Changing a minibinder against a MarR family regulator

The target is a MarR family winged helix-turn-helix transcriptional regulator from Pseudomonadota.

Target sequence: MTDRVLKPLNVTRSQWWVLAFLSRRDGMPQVALAEELDLGKVALGGLIDRLEANGLVERRADQTDRRVKRVFLTKVGTKLIKDIRNSVAGAEEDILRGIDEAELQVMVKALRAMKENLLELLGGERVEHDEEEVGADAS

Starting binder sequence: DNASDFAFFHLTGAIFLLIIAIIAYRAKKNGDEEGKKLLKKIKKSDIKKAFPAVDDFLDDLEEKIKKRKQ

Computed backbone of the complex, before any changes:
Amino acid sequence: MTDRVLKPLNVTRSQWWVLAFLSRRDGMPQVALAEELDLGKVALGGLIDRLEANGLVERRADQTDRRVKRVFLTKVGTKLIKDIRNSVAGAEEDILRGIDEAELQVMVKALRAMKENLLELLGGERVEHDEEEVGADAS
Amino acid sequence: DNASDFAFFHLTGAIFLLIIAIIAYRAKKNGDEEGKKLLKKIKKSDIKKAFPAVDDFLDDLEEKIKKRKQ
């Protein structure tokens, strides 16, 4: 299903991840995207160049700090993401067959709580070593 | 079917975070040295990449809940 949507554009998984991040926060700084994807600036730059050439994203200098490059979805990019998300949601429906609404609500609440607890535990584990020496950089 | 592959990828991310949370809990609560060693071997970037997948999965679940009520 996703192949049918992506075939004309030849979008890779890495390019899809860029689009997915932008769908959650349009106008992200390019540096932030590189950090989230664990990519070097050159590698991310290449991904953005290709997406821009395909008309899916565009770069703009930040109005406040011109050294900051921000990446925005175009109208075409936004529509493509929506179509992909709908297709993914359809496939997820099949995976979730037999799970009722109440169970889904419990799953959402539990997963969000576990995600928050994991961030605290992992940050606490690393922060405990670094924060004893440098407390100003705690996230 | 790429949509199914992405759906499995998102679910796998959620399971991965659950496993990591269990390991971290044991390491913190019980002083489990094996758990602490495992946490150090796991790259933070791999963990961070799983969060967007879990967030997307959670959003999809919330949308399904809304559609089922309406």

Every structure here, and every verdict on whether a change helps, harms or preserves binding, is computed rather than measured.

Round 1 changes binder histidine 10 to tryptophan, and the variant is predicted to bind about as well as the starting design. Either ring, in the binder's second helix, rests against target Val88, so the larger one finds no new partner. The starting sequence remains the working design, the one on which the next change is made.

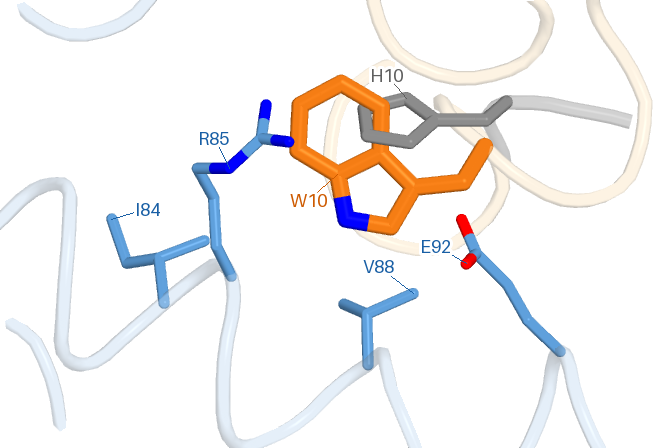
Histidine 10 to tryptophan near target Val88 and Glu92, with the old binder laid onto the new pose, the old side chain gray, the new one orange and target residues blue. Only one of the repeated predictions is pictured each time, with dashes for its possible hydrogen bonds; a bond that most other predictions lack is treated as absent in the text.

Round 2 changes alanine 3 to leucine and leucine 58 to alanine. Against the target, this form is predicted to perform better than the working design. Position 3 meets target Ser87 as before. In the fourth helix, Ala58 keeps target Leu111 and Arg112 but loses Val108, while binder Val54 gains target Leu111. A smaller side chain may let the helix settle differently, but neither change is tested alone. Both carry forward.

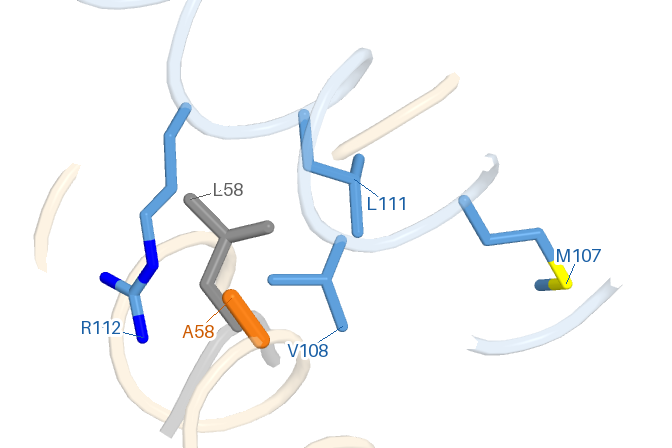
Leucine 58 to alanine beside target Val108, Leu111 and Arg112.

Round 3 sets alanine 7 to leucine, aspartate 60 to leucine and lysine 64 to arginine against the working design, and the predicted advantage goes to the working design. Leu7 sits more firmly against target Val88, Ala91, Glu92 and Ile95, and Leu60 removes a negative charge beside Glu92. However, Arg64 trades lysine's hydrogen bond to the target Ala89 backbone, and its packing against Glu92, Glu93 and Leu96, for a salt bridge to Glu92. That trade may be costly, though this round cannot separate the changes.

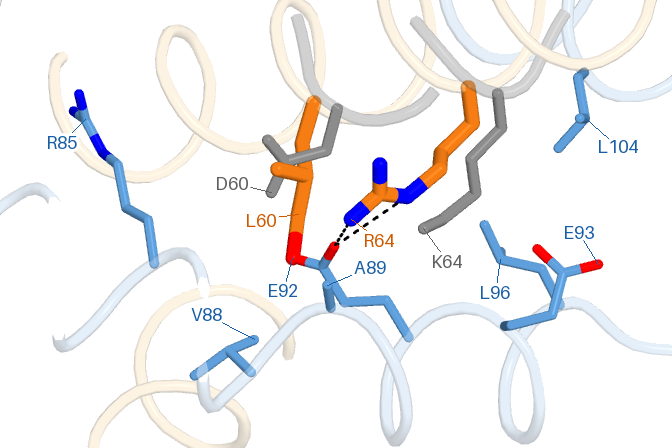
Lysine 64 to arginine and aspartate 60 to leucine near target Ala89, Glu92, Glu93 and Leu96.

In round 4, asparagine 2 to serine with glutamate 62 to isoleucine has a neutral influence on predicted binding. Position 2, in a loop, only grazes the target either way. Ile62 keeps target Val108 but cannot form the salt bridge to Arg112. New contacts elsewhere, such as binder Phe57 with target Leu96, may compensate. Neither change is kept.

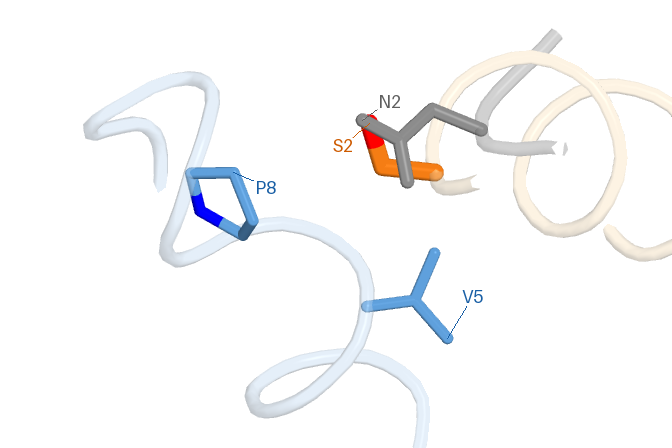
Asparagine 2 to serine near target Val5 and Pro8, with the old binder laid onto the new pose.

Round 5 combines phenylalanine 9 to leucine, phenylalanine 51 to valine and leucine 61 to phenylalanine, and is expected to weaken binding greatly. The variant cannot be placed reliably on the target, so only the old contacts guide us. Phe9 brushes target Trp16 and Trp17, Phe51 covers target Lys115, Leu118 and Leu119, and Leu61 fits against target Leu96, Met107 and Val108. Shrinking one well-packed side chain while enlarging another plausibly spoils the fit.

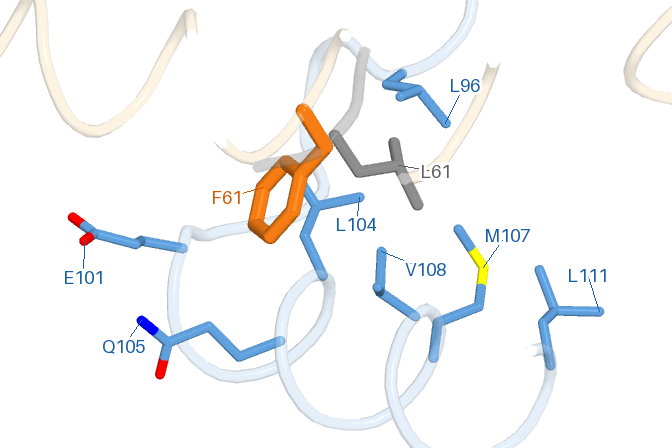
Leucine 61 to phenylalanine among target Leu96, Leu104, Met107 and Val108.

Round 6 changes alanine 21 to leucine and alanine 24 to isoleucine, giving a variant predicted to bind about the same. Leu21 meets target Leu118 just as alanine does, and Ile24 finds no lasting partner. The added bulk on the second helix covers nothing new, and both alanines stay.

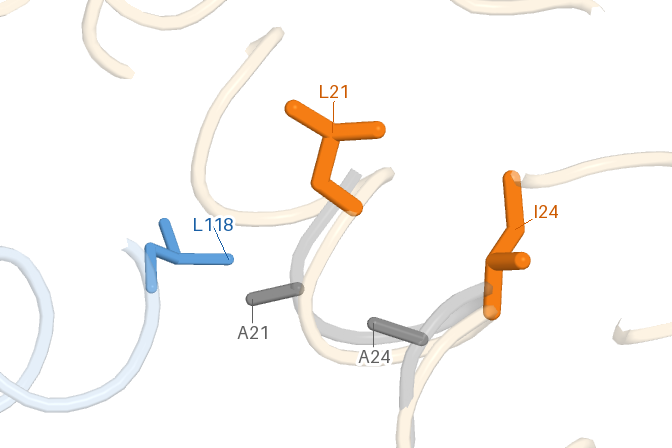
Alanine 21 to leucine and alanine 24 to isoleucine near target Leu118, with the old binder laid onto the new pose.

Round 7 changes leucine 39 to asparagine and phenylalanine 51 to tyrosine. This form is predicted to perform worse than the working design, and its placement is uncertain. Tyrosine may bring a hydroxyl into the greasy patch at target Leu118 and Leu119. Alternatively, Leu39, which has no stable target contact here, may support the binder's fold from the third helix.

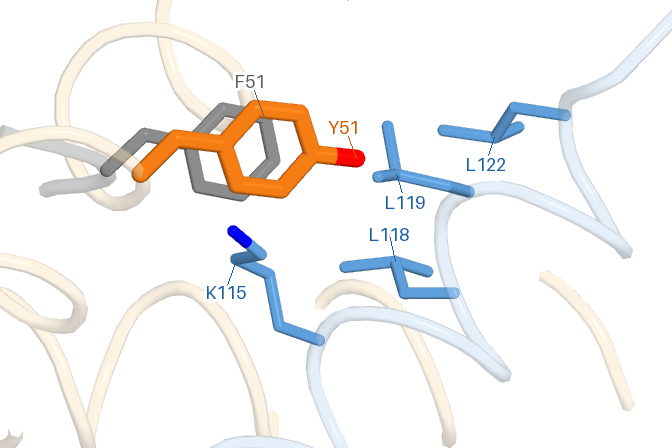
Phenylalanine 51 to tyrosine beside target Lys115, Leu118, Leu119 and Leu122.

Round 8 compares leucine 17 to valine, serine 45 to lysine and lysine 69 to arginine with the working design, and the prediction is a tie. The shorter Val17 loosens its contact with target Leu118, Lys45 lies against target Asp38 as serine does, and Arg69 preserves the salt bridge to target Glu101. These positions keep much the same partners, and no change is retained.

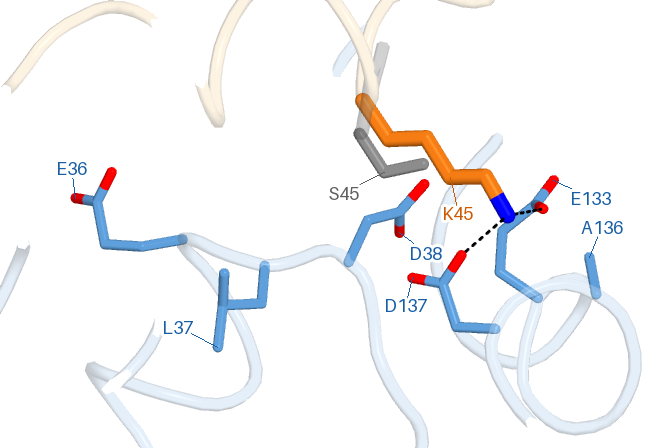
Serine 45 to lysine near target Glu36, Leu37 and Asp38.

In round 9, serine 45 to asparagine, phenylalanine 57 to lysine and aspartate 59 to glutamine together strongly disfavor predicted binding. No dependable structure of the complex emerges. In the working design, Ser45 touches target Asp38, Phe57 lies against target Glu92, Met107 and Leu111, and Asp59 pairs with target Arg24 and Arg112. Putting a charge on a largely nonpolar surface and removing an acid from between arginines could each do harm.

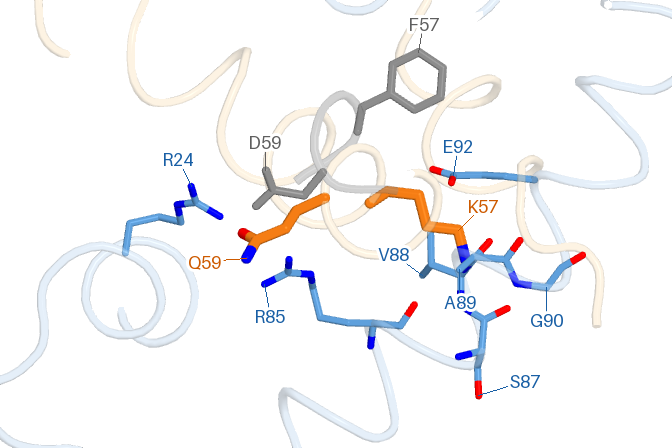
Phenylalanine 57 to lysine and aspartate 59 to glutamine with target Arg24, Arg85 and Glu92, the variant laid onto the earlier design's pose.

Round 10 takes serine 45 to lysine alone, which is expected to weaken binding. Lys45 leaves target Asp38 and only skims Glu35 and Glu36, so nearby acids do not guarantee a salt bridge. In the tie of round 8, the same lysine stays against Asp38, which suggests that its effect depends on the accompanying changes. Serine stays.

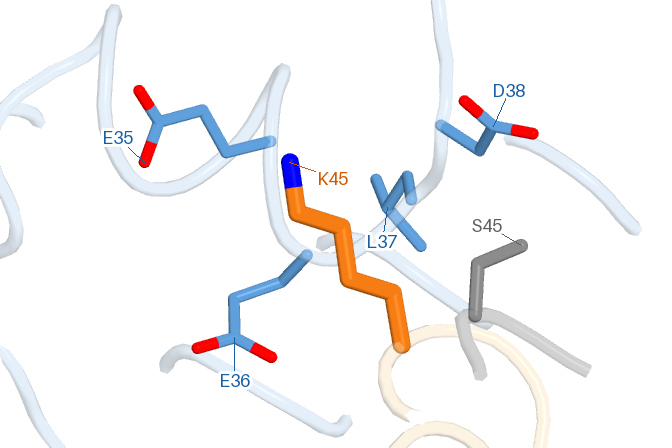
Serine 45 to lysine with target Glu35, Glu36, Leu37 and Asp38.

Round 11 changes phenylalanine 6 to isoleucine and alanine 24 to valine, and the variant is modelled as binding about the same. In the first helix, Ile6 gives up the ring's contacts with target Val5, Leu6, Trp16, Ile84 and Val88, while Val24 settles against target Leu118 and Leu121. Loss and gain may cancel, or neither may matter much. The working design stands.

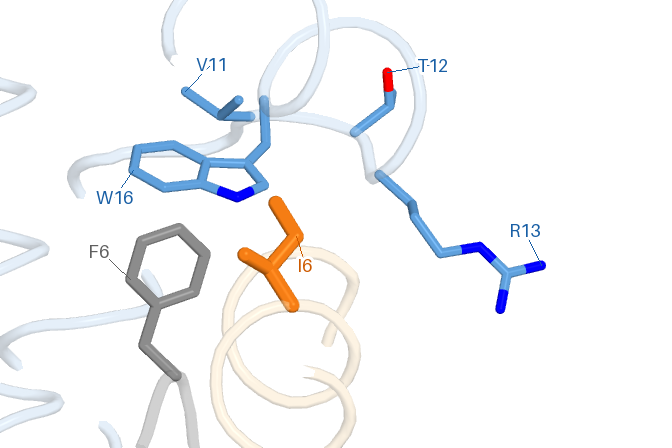
Phenylalanine 6 to isoleucine near target Arg13 and Trp16, with the old binder laid onto the new pose.

Round 12 changes proline 52 to valine, and this form is predicted to outperform the working design. Proline touches target Ala20 and Phe21, whereas valine reaches Trp17, and binder Lys48 gains target Phe21 and Glu36. Valine offers a nonpolar surface to this aromatic patch and restores the backbone amide hydrogen that proline lacks, which may help the fourth helix. It carries forward.

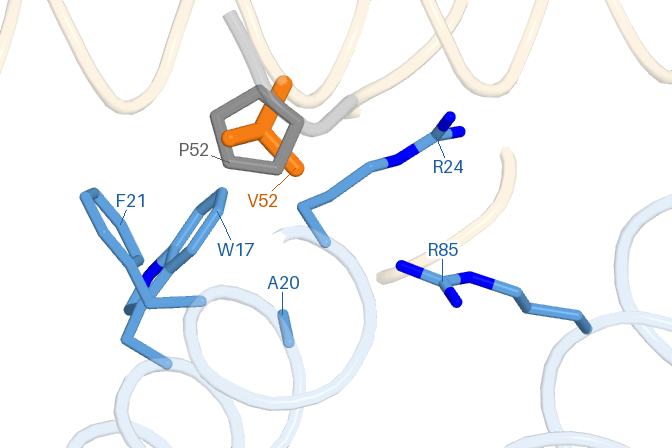
Proline 52 to valine beside target Trp17, Ala20, Phe21 and Arg24.

Round 13 weighs isoleucine 47 to phenylalanine against the working design, and the working design has the predicted advantage. Both side chains meet target Leu122, so the ring adds no partner. Meanwhile binder Leu11, Leu17 and Lys29 lose target Ile95, Met114 and Leu121, respectively. The bulkier residue may be nudging the second helix out of position.

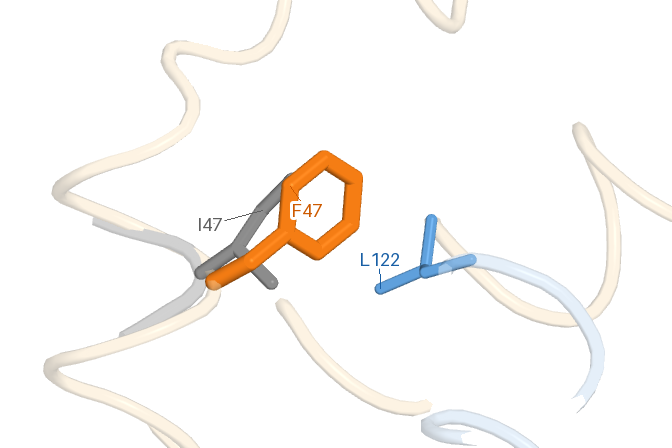
Isoleucine 47 to phenylalanine beside target Leu122.

In round 14, aspartate 60 to leucine favors predicted binding. Aspartate lies against target Ala89 and close to the negative charge of Glu92, while leucine keeps Ala89 and is neutral. Relief of that repulsion probably outweighs the losses elsewhere, including the hydrogen bond from binder Lys64 to the target Ala89 backbone. Leu60 is kept. Recall that it belongs to the losing set in round 3, so a combination can hide a useful change.

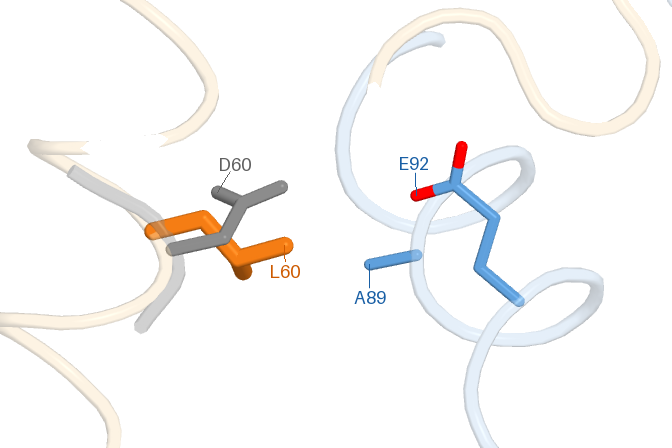
Aspartate 60 to leucine beside target Ala89 and Glu92.

Round 15 isolates lysine 64 to arginine, which is expected to weaken binding. Lysine now forms a salt bridge with target Glu93, whereas arginine lies along Glu93 and Leu96 without one. The charge is the same, so the broader guanidinium group probably fits this site less well, a reading that also agrees with round 3. Lysine stays.

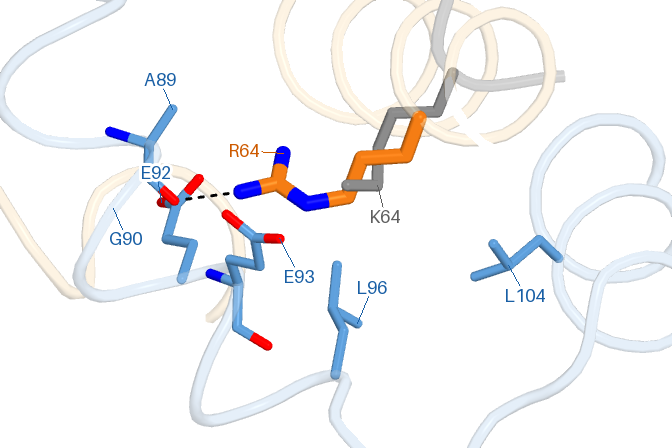
Lysine 64 to arginine near target Glu92, Glu93 and Leu96.

Round 16 changes aspartate 1 to serine, leucine 3 to proline and alanine 58 to valine, and the variant is predicted to bind better. Ser1 only brushes target Arg13, and position 3 has no lasting contact before or after. Val58 keeps target Arg112 and adds Leu111. That nonpolar contact is a plausible cause, but the changes near the chain's start may also contribute. All three are kept.

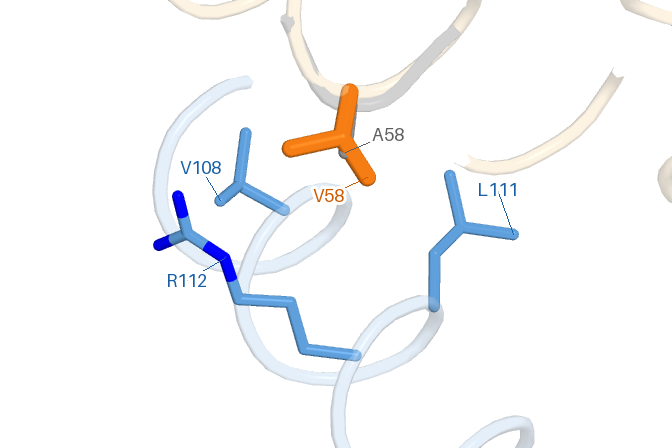
Alanine 58 to valine beside target Val108, Leu111 and Arg112.

Round 17 changes leucine 61 to valine, and this form is predicted to perform far worse than the working design. Valine keeps target Val108 but exchanges Met107 for Leu104. Binder Leu17, Val58 and Glu62 also lose target Leu118, Leu111 and Val108, respectively, although other contacts form nearby. Shorter and less suited to a helix, valine seems to shift the packing well beyond its own site. Leucine stays.

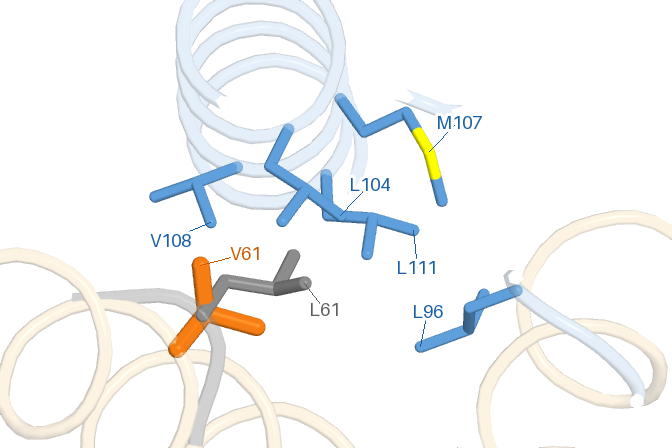
Leucine 61 to valine among target Leu104, Met107 and Val108.

The best design overall comes from round 16, with a confidently modelled interface and far better predicted binding than the start. Its net changes are aspartate 1 to serine, alanine 3 to proline, proline 52 to valine, leucine 58 to valine and aspartate 60 to leucine.

Final binder sequence: SNPSDFAFFHLTGAIFLLIIAIIAYRAKKNGDEEGKKLLKKIKKSDIKKAFVAVDDFVDLLEEKIKKRKQ

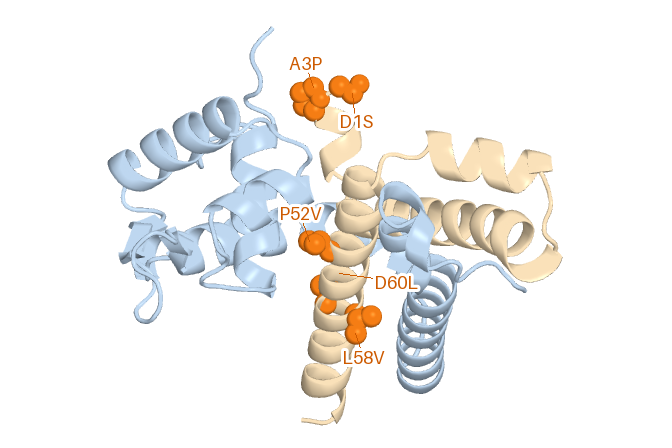
The whole final complex, with the target pale blue, the binder pale orange and side chains that differ from the start as orange spheres.

The predictions favor a binder whose fourth helix lays well-sized nonpolar side chains along the target's helices. Single changes support leucine at 61 against target Met107 and Val108, valine at 52 against target Trp17 and Phe21, leucine at 60 against target Ala89, and isoleucine at 47 against target Leu122. Phe51 on target Leu118 and Leu119, and Phe57 and Val58 on target Leu111, also look useful, though that evidence comes from combined changes. The second helix adds contacts, but enlarging positions 10, 21 and 24 brings no predicted gain in the variants tried.

Around this core, the predictions favor serine at 45 beside target Asp38 and lysine at 64 facing target Glu93. The best model also pairs binder Asp55, Asp56, Asp59 and Glu62 with the target's basic Arg24, Arg85, Arg112 and Lys115. The choices predicted to be worth avoiding are an acid at 60 beside target Glu92, proline at 52, phenylalanine at 47, lysine on its own at 45, arginine at 64 and, above all, valine at 61.